The target is small ubiquitin-related modifier 2-like, a protein from the olive family, Oleaceae. The site on it consists mostly of loops, with a short helical stretch, and is rich in acidic residues. The binder is a 126-residue nanobody, and numbering runs sequentially along each chain rather than following an antibody scheme. All structures and changes in binding are computed, not measured.

Target sequence: MAVNSNGKRPLEMPIDHPKIKLCIKTQDGDEVYYRVRRDRKIHSLLMAYCKEKNFEYEVMRFVYDGRRLDVKKTPDEIGMEDEDSIDAFTHGSGGGYLTMTLG

Starting design: QVQLQESGGGLVQAGGSLRLSCAASERLDSFRGMGWFRQGPGKEREFAAAIRWSDGKTYYADSVKGRFTISRDNDKNTVYLQMNSLKPDDTAVYYCAAIDRDKDGRFRNAENYAYWGQGTQVTVSS

This is the structural model for those sequences.
């Protein structure tokens, strides 16, 4: 039984779904969806993503809402909501270097 | 100092519509987002709707989803709340609020909002 600090009814808790759906988007347009606990550090999701894609975690950069993710924070601490997206970038992937002219 | 000024409140019959406006004294891109909260008679303040600056993503309380629409006009530094199919339970003082650009946390949580308007009364009669 939960008791809130404002004296609200302990038996009628606001439902705050414990999991949310997040999308991780790669720079090549691939999208992968996960249901994650809103109260667990986002690092675990990012590790699972890297394992699934066979990416090396240490060379990845993850951006949410235009800012680099603090991997020690939970979705709730960051302010993520259901159906939000995380952008994933591979360090040095570049999509090919622009200077590859043989002239 | 940021100032937010609500307008558009009033008396409306159930089933009617109102559009609230919130004019900010600064450009909207100085915030991570803006939202609307409301406080009914004898009730605690509750989240109604919010809009994230970066991509315009919107968030709604379940009690208003499908009836309320938040939008913005960046040229006028103004956020709107279109309220349709109004019910007596929607009677409240509606507050506009804004989150600092660098403040984390959910848009639904009032404690994340640094700036608040004075409120505008909406009364829905049966």
């Amino acid at each position: 039984m939960a008791v809130n600090s404002n004296g609200k009814r302990p038996l009628e808790m606001p439902i705050d779904h414990p999991k949310i759906k997040l999308c991780i988007k790669t720079q090549d347009g691939d999208e992968v969806y996960y249901r994650v606990r809103r109260d667990r550090k986002i690092h675990s999701l990012l590790m699972a993503y890297c394992k699934e894609k066979n990416f090396e975690y240490e060379v990845m950069r993850f951006v949410y809402d235009g800012r680099r993710l603090d991997v020690k924070k939970t979705p709730d601490e960051i302010g993520m909501e259901d159906e939000d997206s995380i952008d994933a970038f591979t360090h040095g992937s570049g999509g090919g270097y622009l200077t590859m002219t043989l002239g | 100092q940021v100032q937010l000024q609500e307008s558009g409140g009033g008396l409306v019959q159930a089933g009617g519509s109102l559009r609230l406006s919130c004019a900010a004294s600064e450009r909207l891109d100085s915030f991570r987002g803006m939202g609307w909260f409301r406080q009914g008679p004898g009730k605690e303040r509750e989240f109604a709707a919010a809009i994230r600056w970066s991509d315009g993503k919107t968030y709604y309380a379940d009690s208003v989803k499908g009836r309320f629409t938040i939008s913005r006009d960046n040229d006028k530094n103004t956020v709107y709340l279109q309220m349709n199919s109004l019910k007596p339970d929607d009677t409240a003082v509606y507050y506009c609020a804004a989150i600092d650009r660098d403040k984390d946390g959910r848009f639904r949580n009032a404690e994340n909002y640094a700036y608040w308007g004075q409120g505008t009364q909406v009364t829905v009669s049966s």

The nanobody starts with CDR2 against the target's Tyr64, Asp65, Glu81 and Asp84, and CDR3 reaching from target Arg67 and Lys73 across the helix to Glu81. Each step modifies the working design, meaning the best one so far.

The first step puts aspartate in place of Arg32, a CDR1 residue close to the like-charged target Arg67. The replacement is a large predicted loss for binding, and the variant has no reliable pose. Charge reversal might seem helpful here, but the aspartate may be repelled by nearby target Asp65; the contacts do not settle the matter.

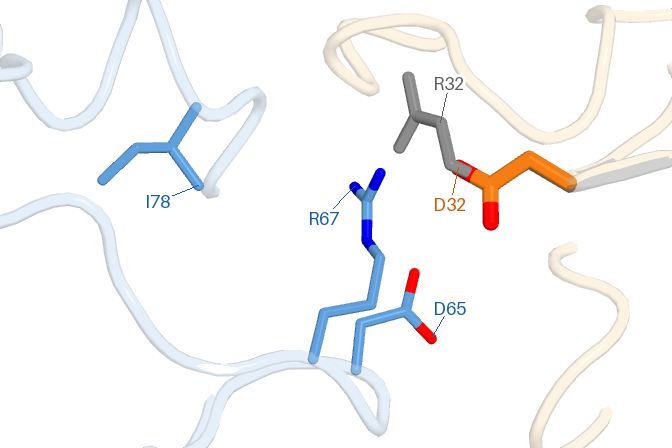
Aspartate (orange) in place of Arg32 (gray), laid onto the earlier pose, with target Asp65, Arg67 and Ile78 (blue). Each close-up shows one of several predicted models, with close polar atoms joined by dashes; a bond that most other predictions lack is treated as absent in the text.

The next step puts glutamine in place of Gly105 and lysine in place of Arg106, both in CDR3. The glycine forms backbone-to-backbone hydrogen bonds with target Glu77 and Ile78; the arginine forms salt bridges with target Asp16 and Glu81, rests against Asp76 and lies near Arg38. Modeling suggests that the pair loosens binding. No dependable pose emerges, and neither replacement can be blamed alone.

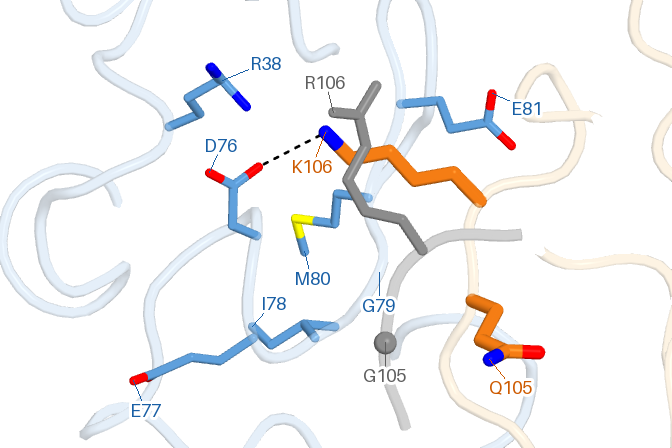
Glutamine and lysine in place of Gly105 and Arg106, with target Arg38 and Asp76 through Glu81.

Asparagine in place of Arg32 is then combined with arginine in place of Asp104, a CDR3 residue that forms salt bridges with target Arg67 and Lys73 and leans on Ile78. Against the working design, this variant's predicted binding is far worse. Its placement is uncertain. An arginine facing positive charges would plausibly be repelled, although the asparagine may contribute.

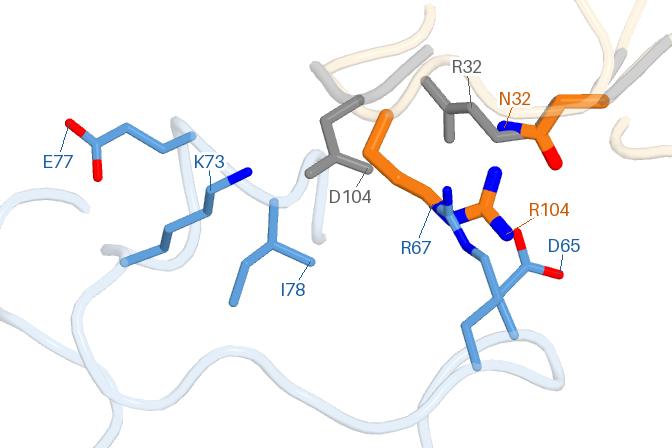
Asparagine and arginine in place of Arg32 and Asp104, laid onto the earlier pose, with target Asp65, Arg67, Lys73 and Ile78.

Histidine in place of Asp104 alters the same salt-bridging residue alone. The prediction reads as a large loss in affinity. There is no trustworthy pose, but a mostly neutral ring probably cannot pair with target Arg67 and Lys73 as a carboxylate does.

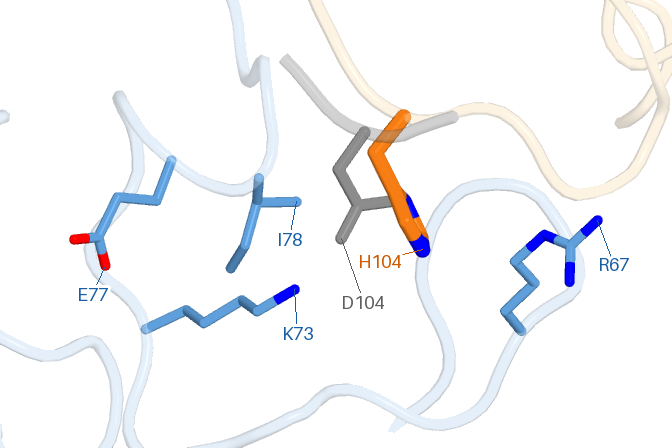
Histidine in place of Asp104, with target Arg67, Lys73, Glu77 and Ile78.

In CDR2, aspartate goes in place of Ser54, which hydrogen-bonds to target Asp65. Should the binder carry it, affinity is expected to hold steady. The aspartate hydrogen-bonds to the backbone of target Gly66 but presses against the like-charged Asp65. Elsewhere, binder Arg32 gains a salt bridge with target Asp65, and binder Arg106 meets target Gly79. Gains and repulsion may cancel, and serine stays.

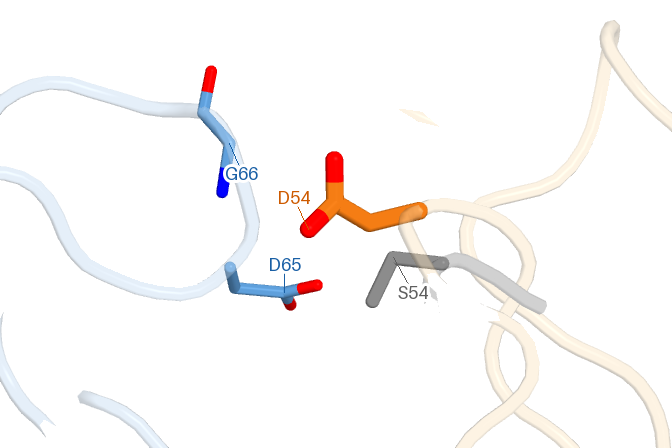
Aspartate in place of Ser54, with target Asp65 and Gly66.

Tyrosine is next tried in place of Asp104, the partner of target Arg67 and Lys73. This is a computed loss for binding, with no well-defined pose. Whatever packing the aromatic ring offers, it apparently does not make up for the missing charge.

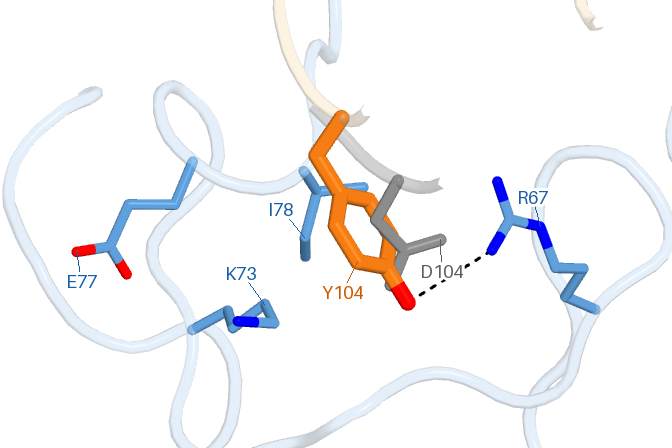
Tyrosine in place of Asp104, with target Arg67, Lys73, Glu77 and Ile78.

Histidine in place of Asp104 returns alongside leucine in place of Arg52, a CDR2 residue that hydrogen-bonds to target Tyr64 and forms a salt bridge with Asp84. The model suggests that the pair greatly loosens binding, and leaves the pose unresolved. Leucine can make neither polar contact, but histidine alone already gives a large loss, so leucine's share is unknown.

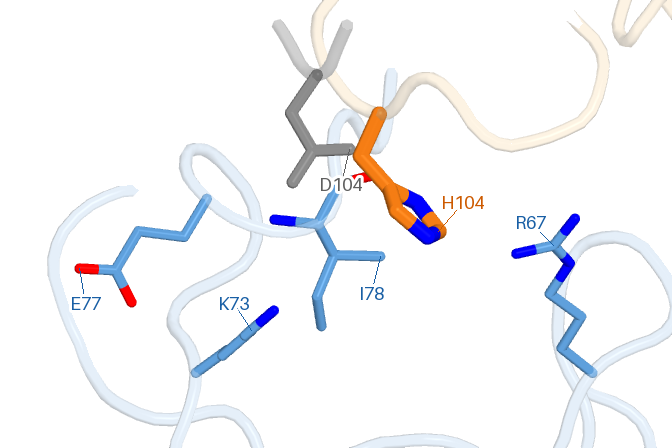
Histidine in place of Asp104 in the paired variant, with target Arg67, Lys73, Glu77 and Ile78.

Tyrosine then goes in place of Gly105, whose backbone bonds to target Glu77 and Ile78. Predicted binding is judged far worse than the working design's. The variant cannot be placed reliably; a likely reason is that such a close approach of backbones leaves no room for a side chain.

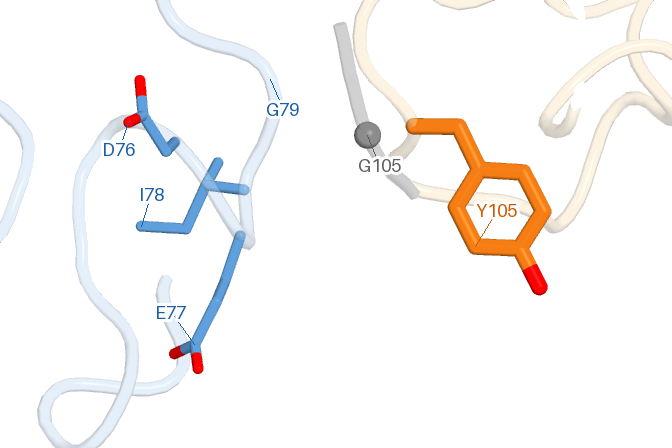
Tyrosine in place of Gly105, laid onto the earlier pose, with target Asp76 through Gly79.

Still on the starting design, the following step puts arginine in place of Lys57 in CDR2 and glutamate in place of Asp102 in CDR3. The lysine forms a salt bridge with target Asp84, while the aspartate only grazes target Arg67. The computation points to a gain in affinity. Arg57 keeps the bridge, lies against target Glu83 and Asp84, and hydrogen-bonds to the backbone of Asp82, whereas binder Glu102 remains peripheral. The contacts suggest that arginine is responsible, though this step does not isolate it. Both replacements enter the working design.

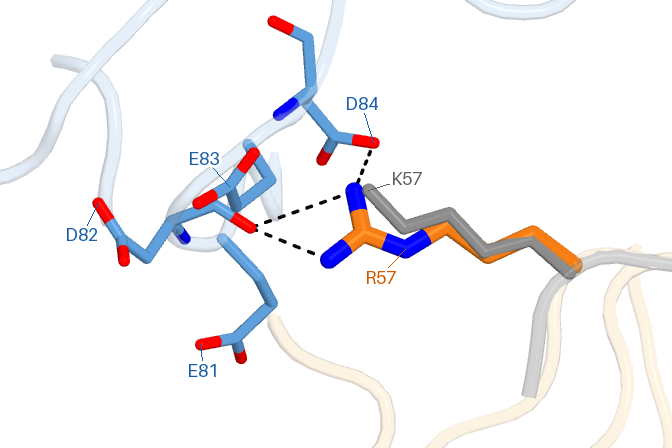
Arginine in place of Lys57, with target Glu81 through Asp84.

Asparagine goes in place of the new Glu102, which scarcely reaches target Arg67. With this replacement, affinity is predicted to stay about level. The asparagine's contact is just as slight, suggesting that charge matters little here. Glutamate is retained.

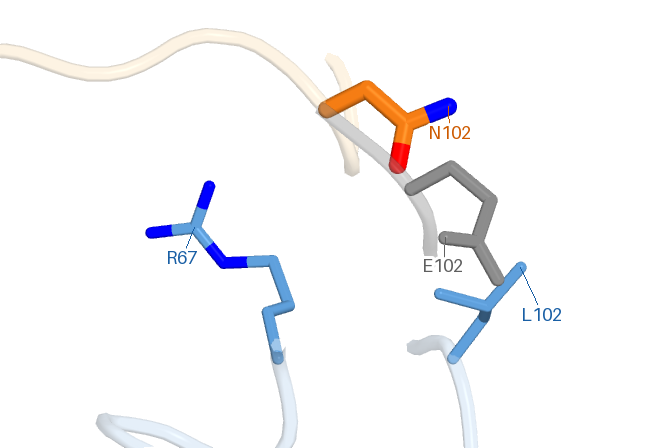
Asparagine in place of binder Glu102, with target Arg67 and Leu102.

Arginine in place of the neighboring Lys103 changes another residue at the fringe of target Arg67. The replacement is binding-neutral in the prediction. Arginine keeps the charge and the marginal contact, which probably explains the result, and lysine stays.

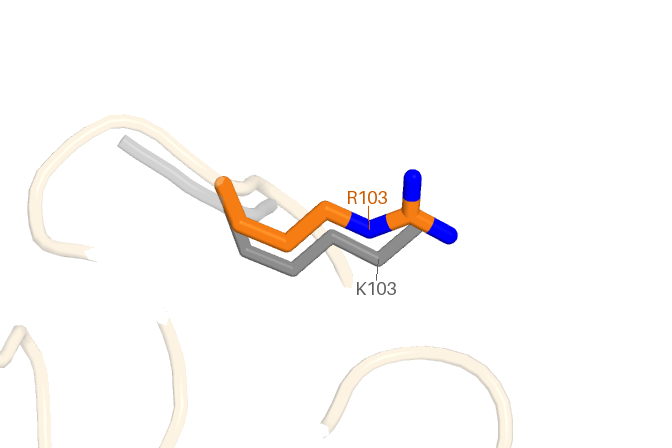
Arginine in place of Lys103, with no target residue near enough to draw.

Asparagine is then put in place of Ser54, the hydrogen-bond partner of target Asp65. The modeled complex suggests that it tightens binding. Asn54 nestles against Asp65 and hydrogen-bonds to both its side chain and its backbone. The amide seems to offer aspartate's reach while donating hydrogen bonds and avoiding repulsion. It joins the working design.

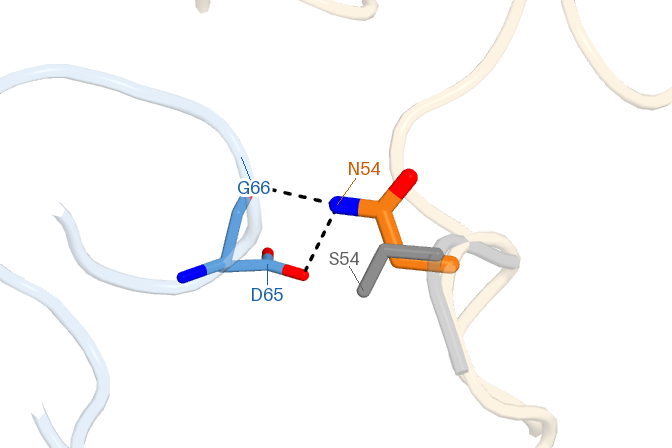
Asparagine in place of Ser54, with target Asp65 and Gly66.

Methionine follows in place of Gly105, at the backbone contact with target Glu77 and Ile78. Compared with the working design, the variant is computed to bind far worse, and its pose is indeterminate. A flexible side chain appears no easier to accommodate than a ring.

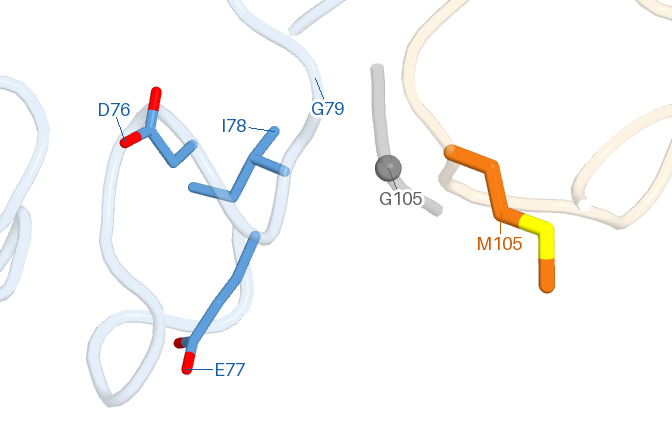
Methionine in place of Gly105, with target Asp76 through Gly79.

Lysine is next put back in place of Arg57, which engages target Asp84 and the backbone of Asp82. The prediction indicates a loss in affinity. Lysine keeps the salt bridge, but its backbone partner becomes target Glu83. Since binder Glu102 is unchanged, this isolates a benefit of arginine, whose broad guanidinium group may span the acidic loop better. Arg57 stays.

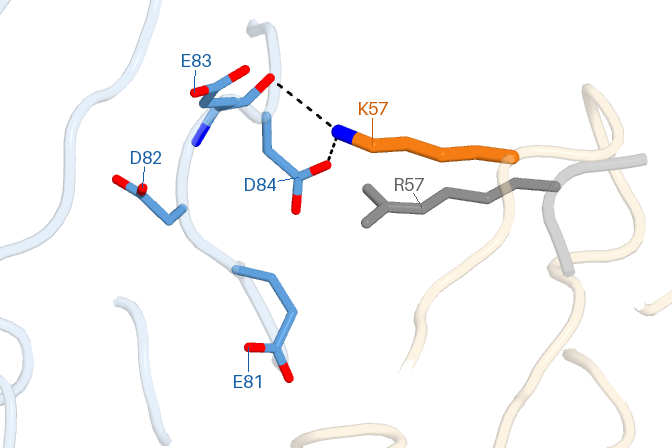
Lysine in place of Arg57, with target Glu81 through Asp84.

Serine goes in place of Gly105, against the backbone of target Glu77 and Ile78. Should the binder carry it, affinity is expected to fall sharply. No convincing pose is found. That so small a side chain is costly suggests either very tight space or a backbone conformation that only glycine adopts easily.

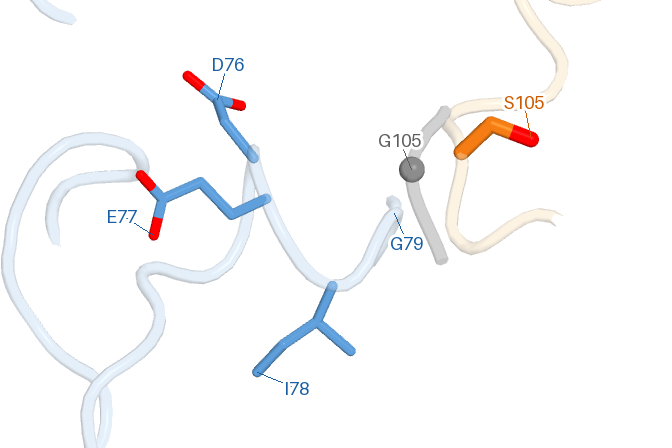
Serine in place of Gly105, with target Asp76 through Gly79.

Lysine is then tried in place of Arg52, which by now hydrogen-bonds to target Tyr64, rests on Asp65 and forms salt bridges with both Asp65 and Asp84. This is a large predicted loss for binding. Lysine retains only the bridge to Asp84. Positive charge alone seems insufficient, probably because one amino group cannot reach all the partners of a guanidinium.

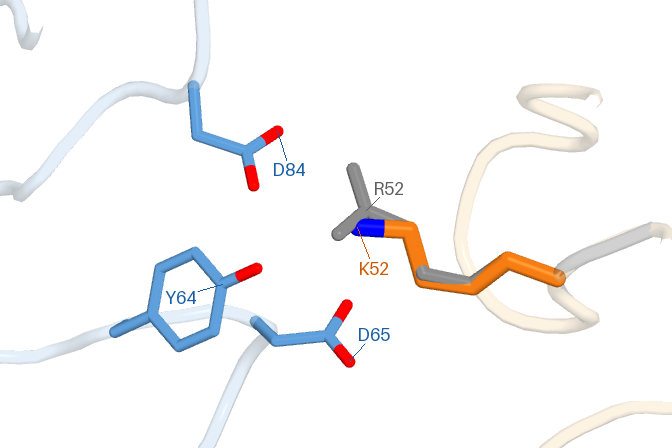
Lysine in place of Arg52, the old binder laid onto the new pose, with target Tyr64, Asp65 and Asp84.

Threonine in place of Arg52 addresses the same contacts with target Tyr64, Asp65 and Asp84. The modeled complex suggests much looser binding. Threonine only brushes Asp65; binder Asn54 loses a hydrogen bond to that residue, and binder Glu102 loses a backbone hydrogen bond to target Arg67. New contacts from binder Arg57 to target Glu83 and Asp84, and from binder Tyr59 to Asp84, apparently do not compensate. Arg52, which may also steady its neighbors, is kept.

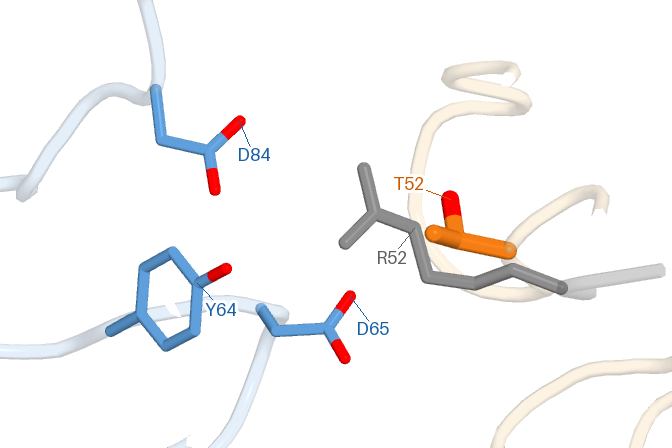
Threonine in place of Arg52, with target Tyr64, Asp65 and Asp84.

In CDR3, tyrosine goes in place of Arg108, which forms a salt bridge with target Glu81. The variant's predicted binding is judged better than the working design's. Tyrosine lies against Glu81 without the charge pairing. Because binder Arg106 also pairs with Glu81, a second arginine may be redundant, and a ring may add packing while easing the crowding of positive charge. Tyr108 is carried forward.

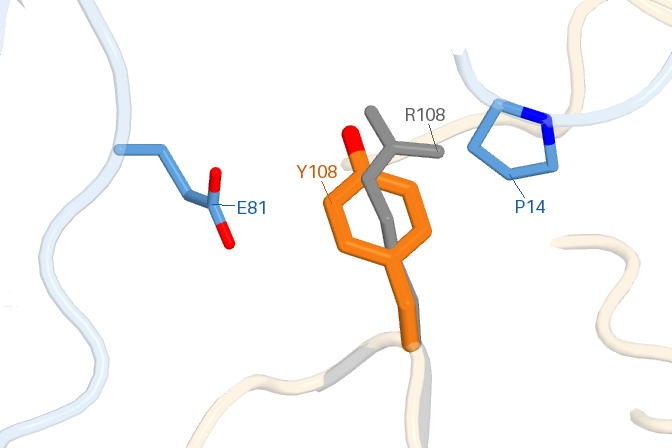
Tyrosine in place of Arg108, the old binder laid onto the new pose, with target Pro14 and Glu81.

Lysine is then put in place of Arg106, which now pairs with target Glu81 and sits near Arg38. The computed result reads as a loss in affinity. Lysine, still near Arg38, forms salt bridges with target Asp76 and Glu81, contacts Gly79 and hydrogen-bonds to the backbone of Met80. The pose shifts, however: binder Asn54 loses its hydrogen bonds to target Asp65, and binder Tyr59 leaves Glu81. The local gains appear to come at the expense of CDR2, and arginine stays.

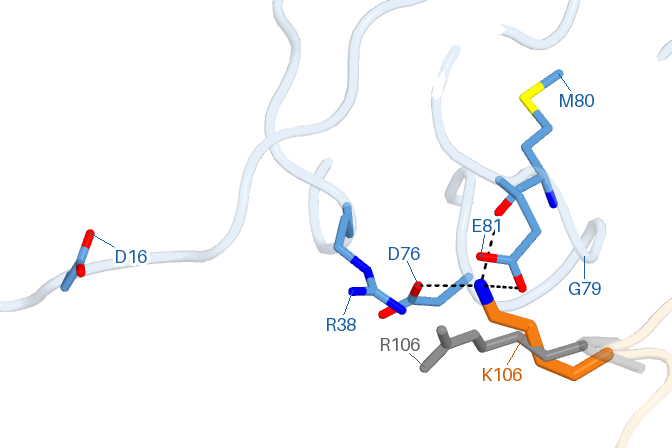
Lysine in place of Arg106, with target Asp16, Arg38, Asp76, Gly79, Met80 and Glu81.

The best design overall carries Asn54, Arg57, Glu102 and Tyr108. It is predicted to bind far better than the starting design, and its interface is modeled with confidence.

Final design: QVQLQESGGGLVQAGGSLRLSCAASERLDSFRGMGWFRQGPGKEREFAAAIRWNDGRTYYADSVKGRFTISRDNDKNTVYLQMNSLKPDDTAVYYCAAIDREKDGRFYNAENYAYWGQGTQVTVSS

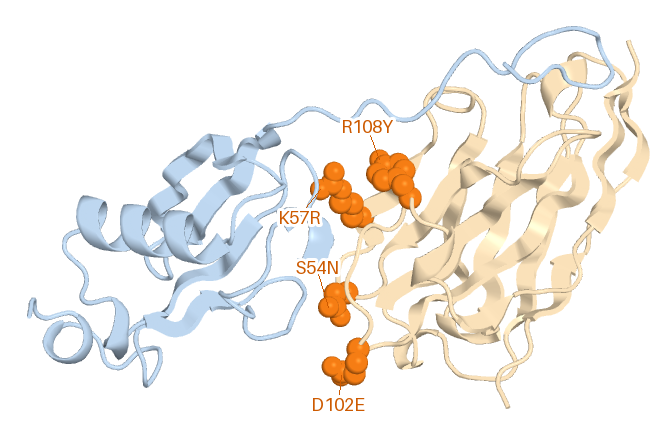
The final complex, with the target pale blue, the binder pale orange and side chains that differ from the start as orange spheres.

Against this target, the predictions favor a CDR2 that offers branched hydrogen-bond donors to the acidic loops: arginine at 52 for target Tyr64, Asp65 and Asp84, arginine at 57 for Asp82 and Asp84, and a neutral amide at 54 for Asp65. In CDR3 they favor aspartate at 104 facing target Arg67 and Lys73, glycine at 105 against the helix backbone, and arginine at 106 paired with target Glu81, on which binder Tyr59 and Tyr108 also rest. Binder positions 102 and 103 tolerate the replacements tried, even though Glu102 forms a salt bridge with target Arg67 in the final model. The predictions disfavor any side chain at 105, loss of the negative charge at 104, a short side chain at 52, aspartate at 32, and lysine as a substitute for arginine at 52, 57 or 106.